The target is an immunity MXAN-0049 domain-containing protein from the bacterium Stigmatella aurantiaca, possibly represented here by a single domain. Its binding site is built mostly from strands and loops, offering both backbone hydrogen bonds and hydrophobic surfaces.

Target sequence: MDPWQFRQGRVLALEGVACFPIQVAGDSLDFCWAAFAIPVVHERVVQLFERLGVQDVQFIPAKVAGAGGAHFILNALRVIRCIDDARSEEVQHWTPEDGEPEKTGEYRSIIGLRIHPAKVGDARIFRPWGWRIALIVSEDLQQAIEAGGISGVRFTSV

Starting minibinder, 65 residues: GKYFLLTENVQELPFESQDKKLQEQIYLGVNEFVDKEYSSYSEDRKAEIRMQLKDFGYEEAWKAQ

Folding the sequences together gives this model.
């Protein structure tokens, strides 16, 4: 299974149910981050998103080995060019000299990520173009997730 | 509107682009996963994972082991 497919902002048609060989230890979390930062969520997260009418997300059925309950891969469908290089604390872009020429123009590192809010439009959950490891949510979704008692997540203002 | 990065306080960043402490924590987590699960995979799957870890910048670090 290609773990990068879940960062592309594309609807996926997977055959069968993905099974993640993740060691489950300690508390059961509603947000379980699989290897390579794949967001795997408990059905409580899916139910919350459905109640809120959150669009631009696909929930793909998955199994977490040794975990109870139904789980889903959270596939964010929006990729938005919104990173604010000037307001971010530090950014480095890939250049051809870095030996990965296909990555030129994307970000090699970001510290203190900041975005241009005006570029987001109406998205409530999305990934920034060029730094697709990041998953960004709107304030109203952040507040609903906290109010719903969803475990396993932290929020940093951007 | 305001927006928030949603994480478990660990971002998947290129190994060399994070502060040394956070890079070490990500490196150890990736290497522990690879060592624990990797030996059970087919050679084709192992090759695929090595290519994917190269894209994260971790392959060279774990080869040094």
């Amino acid at each position: 299974m290609d773990p990068w497919q879940f960062r592309q902002g594309r609807v996926l048609a997977l055959e069968g149910v993905a099974c993640f060989p993740i060691q489950v230890a300690g508390d059961s979390l509603d947000f379980c981050w699989a290897a390579f930062a794949i967001p795997v969520v408990h059905e409580r997260v899916v139910q919350l998103f459905e109640r809120l009418g959150v669009q631009d997300v696909q929930f793909i059925p998955a199994k977490v080995a040794g975990a109870g309950g139904a789980h889903f891969i959270l596939n964010a469908l929006r990729v938005i060019r919104c990173i604010d290089d000037a307001r971010s604390e530090e950014v480095q872009h890939w250049t051809p000299e870095d030996g990965e020429p296909e990555k030129t123009g994307e970000y090699r590192s970001i510290i203190g990520l900041r975005i241009h809010p005006a570029k987001v439009g109406d998205a409530r959950i999305f990934r920034p173009w060029g730094w697709r490891i990041a998953l960004i949510v709107s304030e109203d979704l952040q507040q609903a997730i906290e109010a719903g008692g969803i475990s396993g997540v932290r929020f940093t203002s951007v | 509107g305001k927006y928030f990065l949603l994480t478990e306080n660990v971002q998947e960043l290129p190994f060399e682009s994070q502060d040394k402490k956070l890079q070490e924590q990500i490196y150890l987590g990736v290497n522990e996963f690879v060592d624990k699960e990797y030996s059970s995979y087919s050679e084709d799957r192992k090759a695929e994972i090595r290519m994917q870890l190269k894209d994260f910048g971790y392959e060279e670090a774990w080869k040094a082991q």

Every structure and binding change described here is a computer prediction rather than an experimental observation.

At the start, a binder segment running from Lys2 to Glu8, mostly strand, makes backbone hydrogen bonds with target Leu135, Val137, Glu139, Arg154, Thr156 and Val158. Its Tyr3, Phe4 and Leu6 side chains settle against largely hydrophobic patches. The binder's second helix adds contacts with target Trp4, Arg7 and Phe36. Each new design is built on, and compared with, the best one so far, called the template.

Flag on glycine in place of binder Val10: possibly no change in predicted affinity. This loop valine has no lasting target contact, and glycine only grazes target Arg154 and Thr156. The binder shifts and its Glu12 hydrogen-bonds to the backbone of target Gly112, without evident benefit. The starting design remains the template.

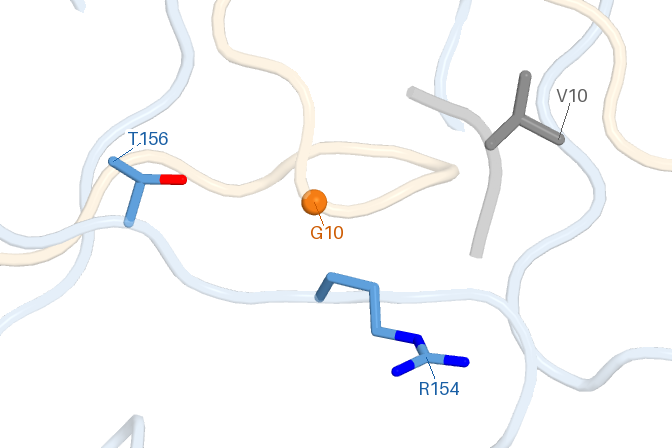
Glycine (orange) in place of Val10 (gray) near target Arg154 and Thr156 (blue), with the old binder laid onto the new pose. In every panel, a dashed line is a polar contact in that particular model; a bond that most other predictions lack is treated as absent in the text.

The short version for arginine in place of binder Tyr27: much better predicted binding. The tyrosine, in the first helix, has no steady partner, whereas arginine donates a hydrogen bond to the backbone of target Trp33, a job suited to its long reach and polar tip. As the pose adjusts, binder Gln23 meets target Ala35, and binder Asp44 gains a salt bridge with target Arg154 and a hydrogen bond to Thr156. The benefit may come from this whole rearrangement. This design becomes the template.

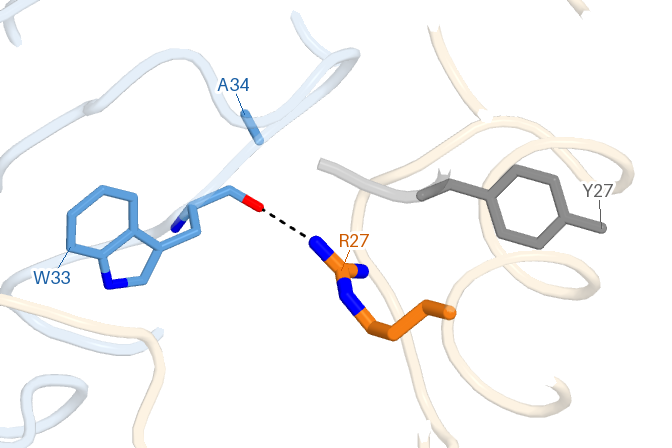
Arginine in place of Tyr27 beside target Trp33 and Ala34, with the old binder superimposed.

As far as binding the target goes, glutamate in place of binder Ser17 is predicted to be highly detrimental. This first-helix serine shares a backbone hydrogen bond with target Gln23, which glutamate fails to keep. The binder moves, and its Asp44 loses its bonds to target Arg154 and Thr156. Perhaps the larger side chain prevents the backbones from approaching. Serine stays.

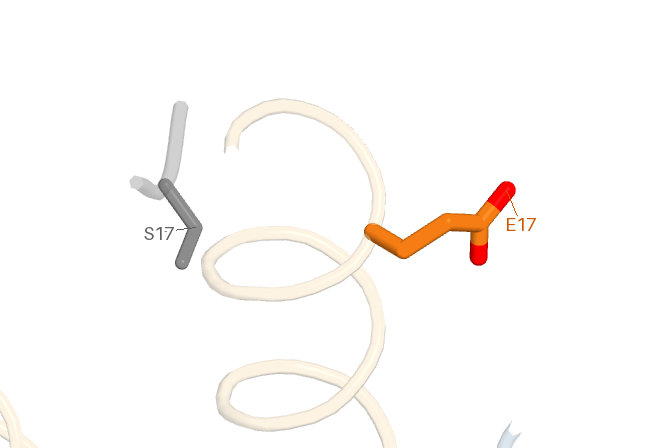
Glutamate in place of Ser17, with the old binder overlaid and no target residue near enough to draw.

The computed effect on binding of tyrosine in place of binder Lys2 and methionine in place of Phe4 is strongly negative. In the template, Lys2 pairs its backbone with target Glu139, while Phe4 pairs with target Val137 and rests against Gln142 and Phe155. In the new, different pose, Tyr2 occupies the pocket that held binder Tyr3, and Met4 takes over the contacts of binder Leu5 with target Ala134 and Thr156. The strand appears to have slipped by one residue. Neither replacement is kept.

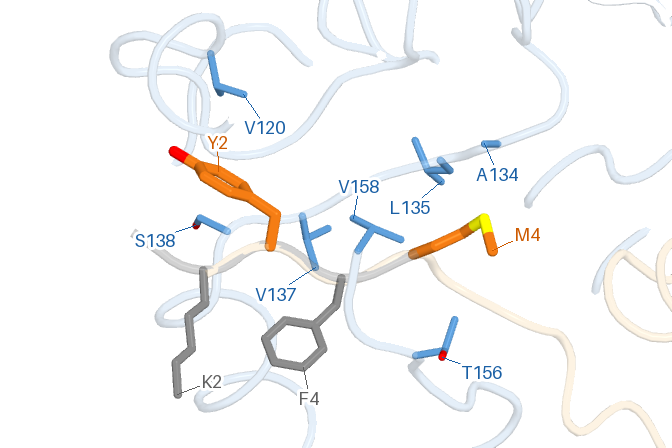
Tyrosine in place of Lys2 and methionine in place of Phe4, among target Val120, Ala134, Ser138, Thr156 and Val158.

Flag on serine in place of binder Ala47: a large predicted affinity loss. Either residue at this second-helix position only brushes target Arg154, although binder Arg45 stops packing against target Glu89. Serine generally favors helices less than alanine does, but the contacts do not explain so large a drop. The template is unchanged.

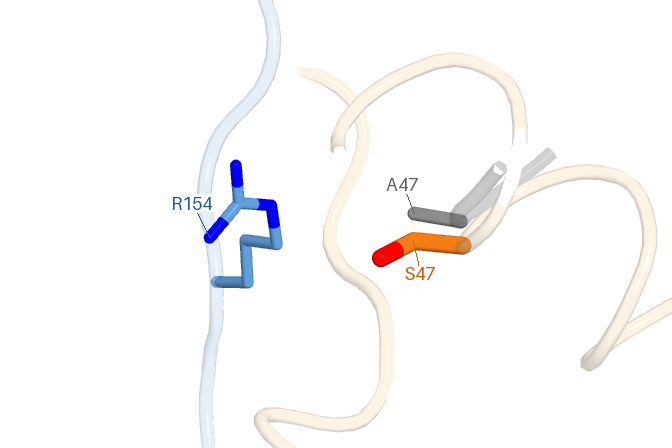
Serine in place of Ala47 near target Arg154.

The short version for lysine in place of binder Gln18: binding is expected to be much worse. The first-helix glutamine lies against target Ile22, and lysine finds no stable partner. In the shifted pose, binder Asn9, Glu12 and Gln23 also lose packing, which new contacts with target Phe36, Trp131 and Arg154 apparently cannot offset. Glutamine is retained.

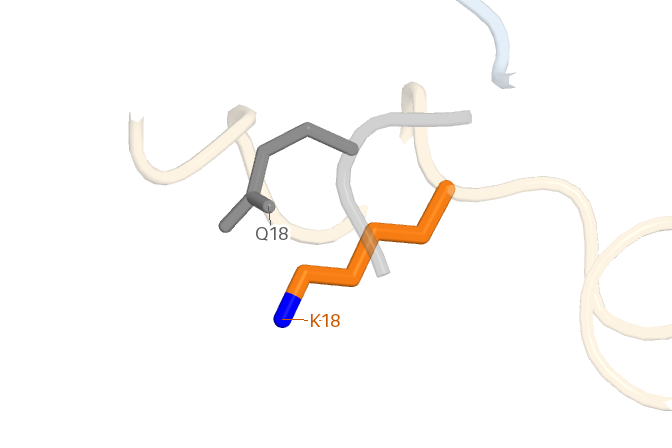
Lysine in place of Gln18, with the old binder overlaid and no target residue within drawing range.

For binding the target, serine in place of binder Asp19 is modelled as very detrimental. The aspartate, in the first helix, skims target Pro21, Gln23 and the stretch from Trp33 to Ala35. Serine loses these light contacts, the binder moves, and its Asn9 gives up a backbone hydrogen bond with target Gly152. Even a lightly engaged residue may help set the pose. The design is dropped.

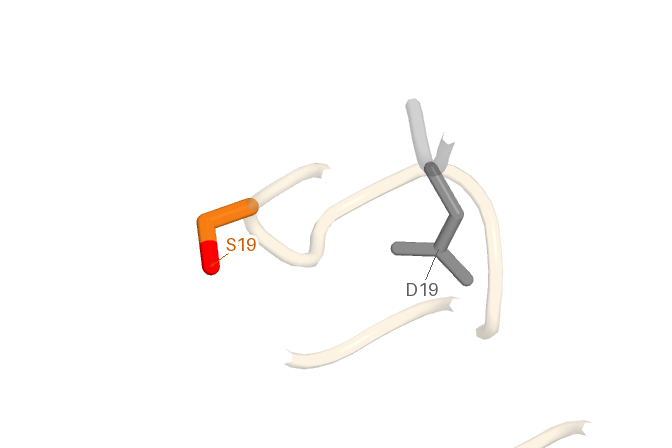
Serine in place of Asp19, with the old binder superimposed and no target residue close enough to show.

The predicted effect of glutamate in place of binder Asp19 is strongly negative. The charge is preserved, yet the same light contacts vanish, and in the altered pose binder Asp44 loses its bonds to target Arg154 and Thr156. Together with the serine result, this suggests that aspartate's particular shape matters and that charge alone is insufficient. Aspartate stays.

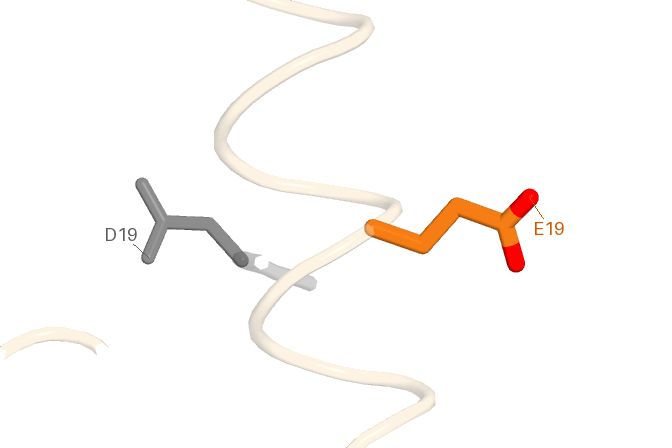
Glutamate in place of Asp19, with the old binder overlaid and no target residue near enough to appear.

Flag on glutamate in place of binder Asp44: a steep loss of computed affinity. From the second helix, aspartate forms a salt bridge with target Arg154 and a hydrogen bond with Thr156. Glutamate holds neither, and the binder shifts. Polar contacts depend on geometry, so one extra methylene plausibly misplaces the carboxylate. The template stands.

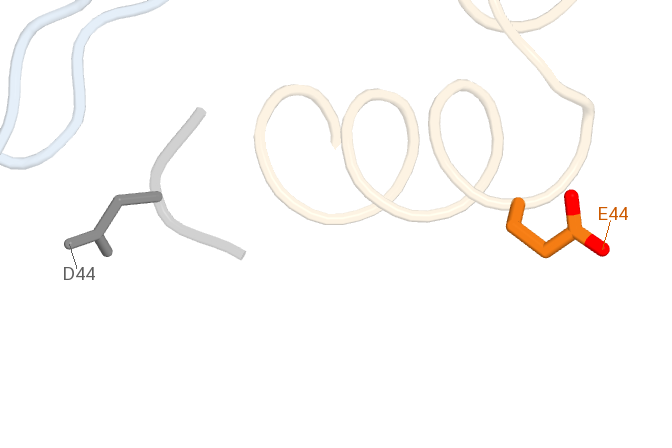
Glutamate in place of Asp44, with the old binder superimposed and no target residue in drawing range.

The short version for asparagine in place of binder Arg45: much weaker predicted binding. This second-helix arginine makes a salt bridge with target Glu89 and leans on Gly112. Asparagine, shorter and uncharged, scarcely reaches Glu89, so the missing ion pair is a likely cause. Arginine is kept.

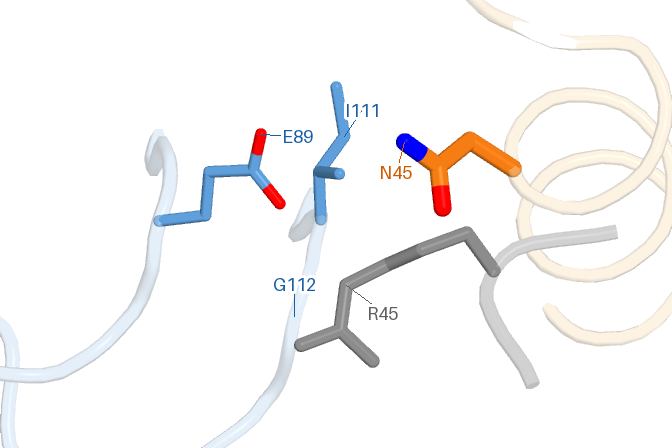
Asparagine in place of Arg45 near target Glu89, Ile111 and Gly112.

As far as predicted binding goes, arginine in place of binder Glu16 with tyrosine in place of Gln18 is highly detrimental. The loop glutamate rests on target Val24, a contact arginine abandons, while tyrosine trades target Ile22 for Pro21 and Ala35. The shifted pose also brings binder Glu37 near the similarly charged target Asp2. The two replacements cannot be judged separately here, and both are discarded.

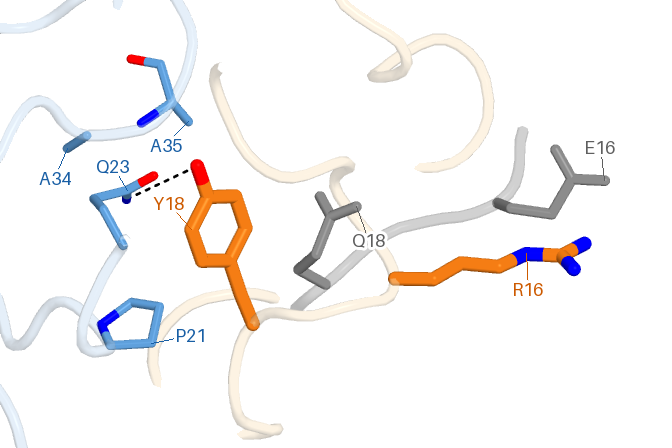
Arginine in place of Glu16 and tyrosine in place of Gln18, with target Pro21, Gln23, Ala34 and Ala35 and the old binder overlaid.

The modelled effect of aspartate in place of both binder Tyr3 and Gln18 is strongly negative. The strand tyrosine fills a pocket formed by target Ile115, Pro117, Val120, Phe126, Ile136 and Ser138. Asp3 keeps the backbone bond to target Val158 but packs only against Ile115, and Asp18 loses target Ile22. A small charged group is a poor match for a greasy pocket, though either replacement could contribute. Neither carries forward.

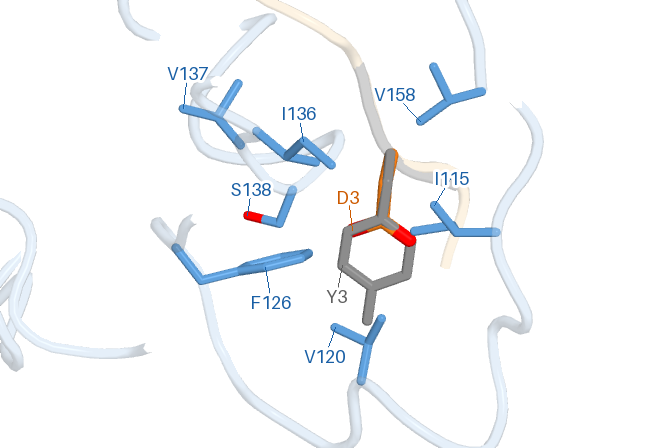
Aspartate in place of Tyr3 among target Ile115, Val120, Phe126, Ile136 and Val158.

Flag on phenylalanine in place of binder Leu5 with tyrosine in place of Glu48: a large expected affinity loss. In the strand, phenylalanine keeps the backbone bond to target Thr156, but its packing moves from Ala134 to Thr156 and Val158. In the second helix, tyrosine loses glutamate's hydrogen bonds to the backbone of target Gly112 and Leu113. Either bulky ring might drive the accompanying shift, which also breaks the bonds made by binder Asp44. The template stays.

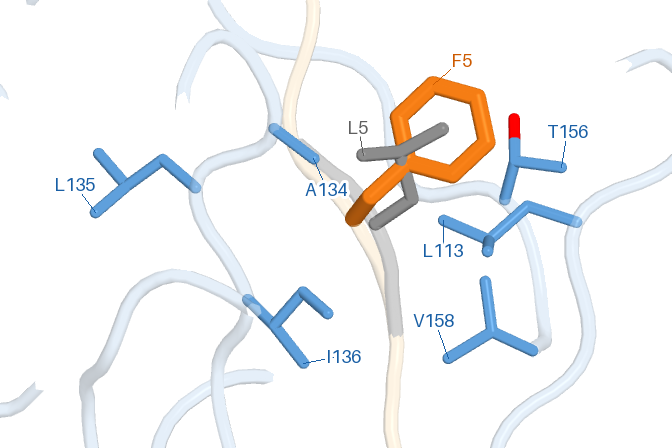
Phenylalanine in place of Leu5 near target Leu113, Ala134, Thr156 and Val158.

The short version for phenylalanine in place of binder Tyr3 with glutamine in place of Asp44: far worse computed binding. Phenylalanine preserves the pocket contacts, but neutral glutamine lets go of target Arg154 and Thr156. The pose shifts, and binder Arg45 loses its salt bridge too. This points toward position 44, without proving phenylalanine harmless. The pair is set aside.

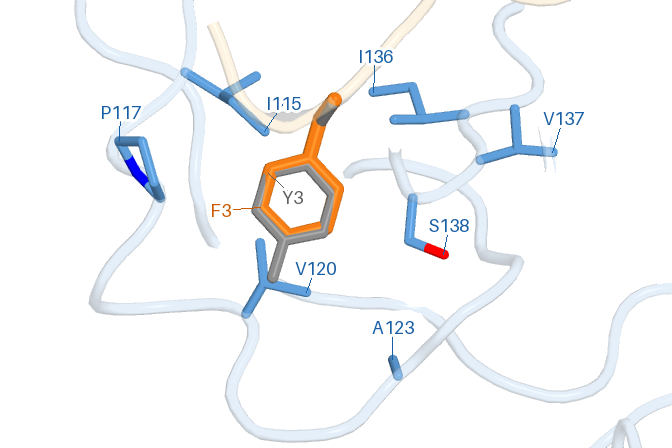
Phenylalanine in place of Tyr3 among target Ile115, Pro117, Val120, Ile136 and Ser138.

As far as binding the target goes, isoleucine in place of binder Asp55 is predicted to be very detrimental. The second-helix aspartate pairs with the positive charge of target Arg7 and touches Ile133. Isoleucine keeps neither contact as the binder shifts, suggesting that hydrophobic bulk cannot substitute for this salt bridge. Aspartate remains.

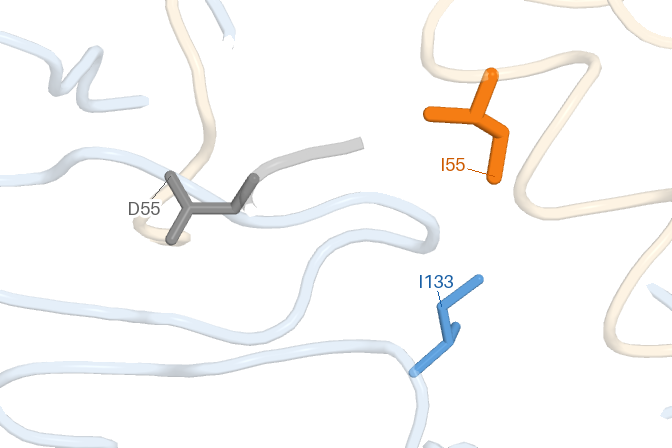
Isoleucine in place of Asp55 near target Ile133, with the old binder superimposed.

The expected effect on binding of asparagine in place of binder Glu16 with serine in place of Asp19 is strongly negative. Position 16 loses target Val24, position 19 loses its glancing contacts, and the pose moves. The serine alone already produces a large predicted loss, so asparagine's share is unclear. The template is unchanged.

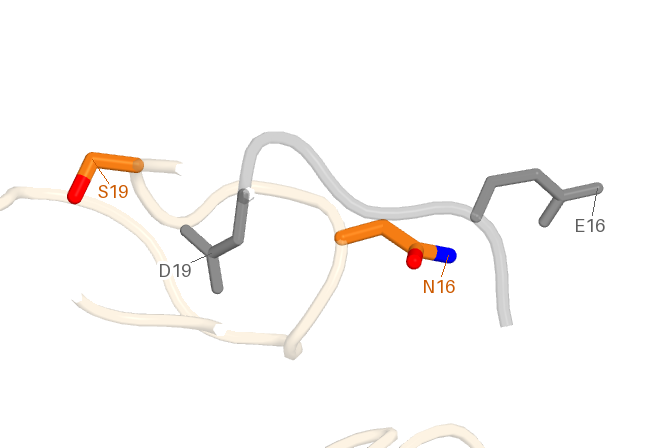
Asparagine in place of Glu16 and serine in place of Asp19, with the old binder overlaid and no target residue close enough to draw.

Flag on tyrosine in place of binder Glu16 with glutamate in place of Asp55: a large drop in predicted affinity. In a shifted pose, tyrosine leaves target Val24, and glutamate holds neither target Arg7 nor Ile133 despite retaining the charge. Side-chain length may matter at position 55, although the tyrosine confounds that reading. Both are dropped.

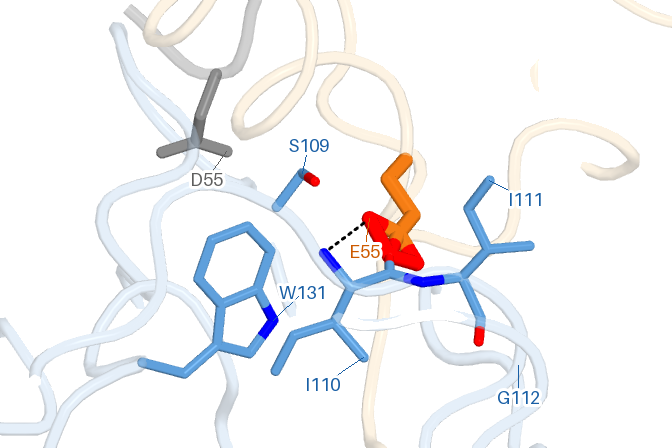
Glutamate in place of Asp55 near target Ser109, Ile110, Ile111, Gly112 and Trp131, with the old binder overlaid.

The short version for glycine in place of binder Val10 with glutamate in place of Phe56: better predicted binding. Neither old residue has a steady target contact in the template. Glycine now brushes target Leu29, and the second-helix glutamate just reaches target Arg108. The binder resettles, its Asn9 packing against target Arg154 and its Glu12 moving from target Ser151 and Gly152 to Ala34 and Ala35. A more flexible loop or a more polar helix surface might help, but glycine alone made no clear difference in the starting design, and glutamate is untested alone. This design becomes the template.

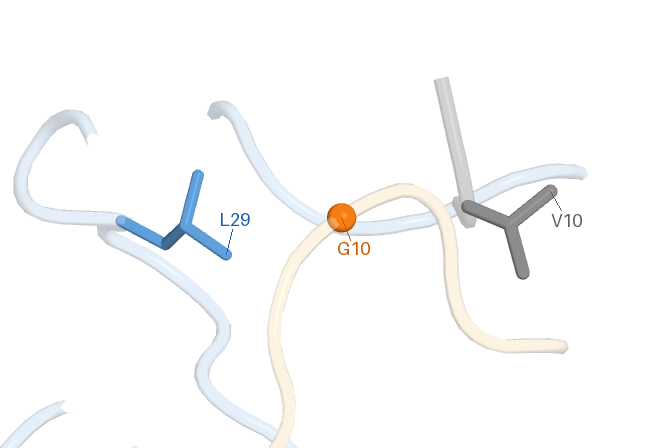
Glycine in place of Val10 near target Leu29.

As far as modelled binding goes, serine in place of binder Ala47 with leucine in place of Gly57 is roughly neutral. Both sit in the second helix, where position 47 still grazes target Arg154 and position 57 stays out of steady contact. Binder Glu43 gains packing against that same arginine. Serine's earlier penalty evidently depends on context, perhaps the changed template or the accompanying leucine. The template is kept.

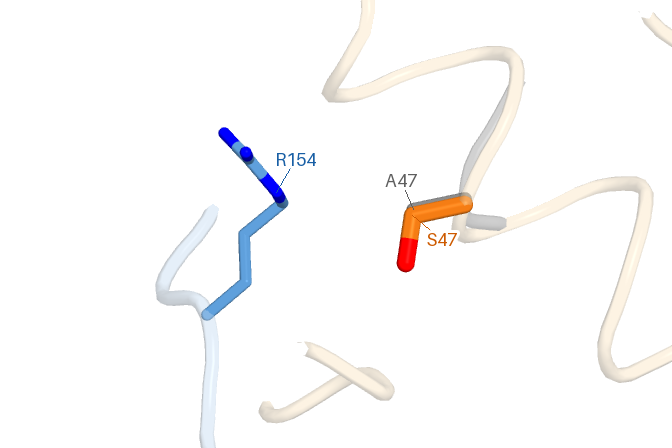
Serine in place of Ala47 beside target Arg154.

The best design overall carries glycine in place of Val10, arginine in place of Tyr27 and glutamate in place of Phe56. It is predicted to bind far better than the start, and its interface is modelled with confidence.

Final sequence: GKYFLLTENGQELPFESQDKKLQEQIRLGVNEFVDKEYSSYSEDRKAEIRMQLKDEGYEEAWKAQ

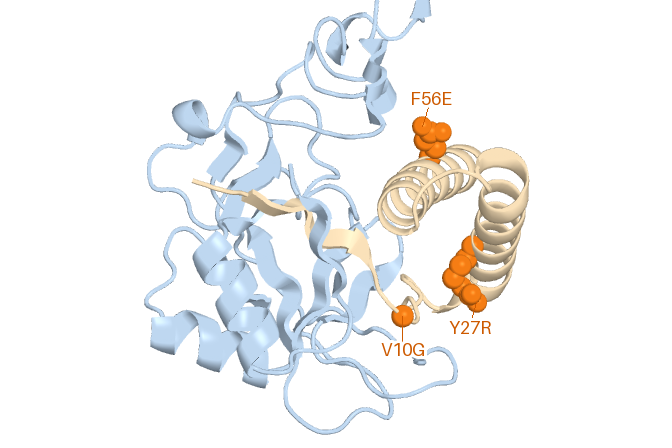
The whole final complex, with the target pale blue, the binder pale orange and the side chains that differ from the start as orange spheres.

The predictions favor a binder strand paired in its original register, with an aromatic ring at position 3 and hydrophobic side chains at positions 4 to 6. In the best design, the following loop extends this grip: binder Leu13 makes backbone bonds with target Trp33 and Ala35, and binder Phe15 nestles among target Phe20, Phe36 and Ile38.

Along the second helix, they favor precisely placed charges: binder Asp44 facing target Arg154, Arg45 facing target Glu89, and Asp55 facing target Arg7. Binder Glu48 and Gln52 bond to the target's backbone, while binder Tyr58 and Trp62 cover target Phe36. Arg27 and the combination of Gly10 and Glu56 are favored too, probably through their influence on the pose, since none makes a firm target contact in the final complex.

The predictions argue against replacements that slip the strand's register, put charge into its hydrophobic pocket, disturb binder positions 16 to 19, or remove the helix's salt bridges. Even glutamate in place of aspartate can carry a large predicted cost against this target.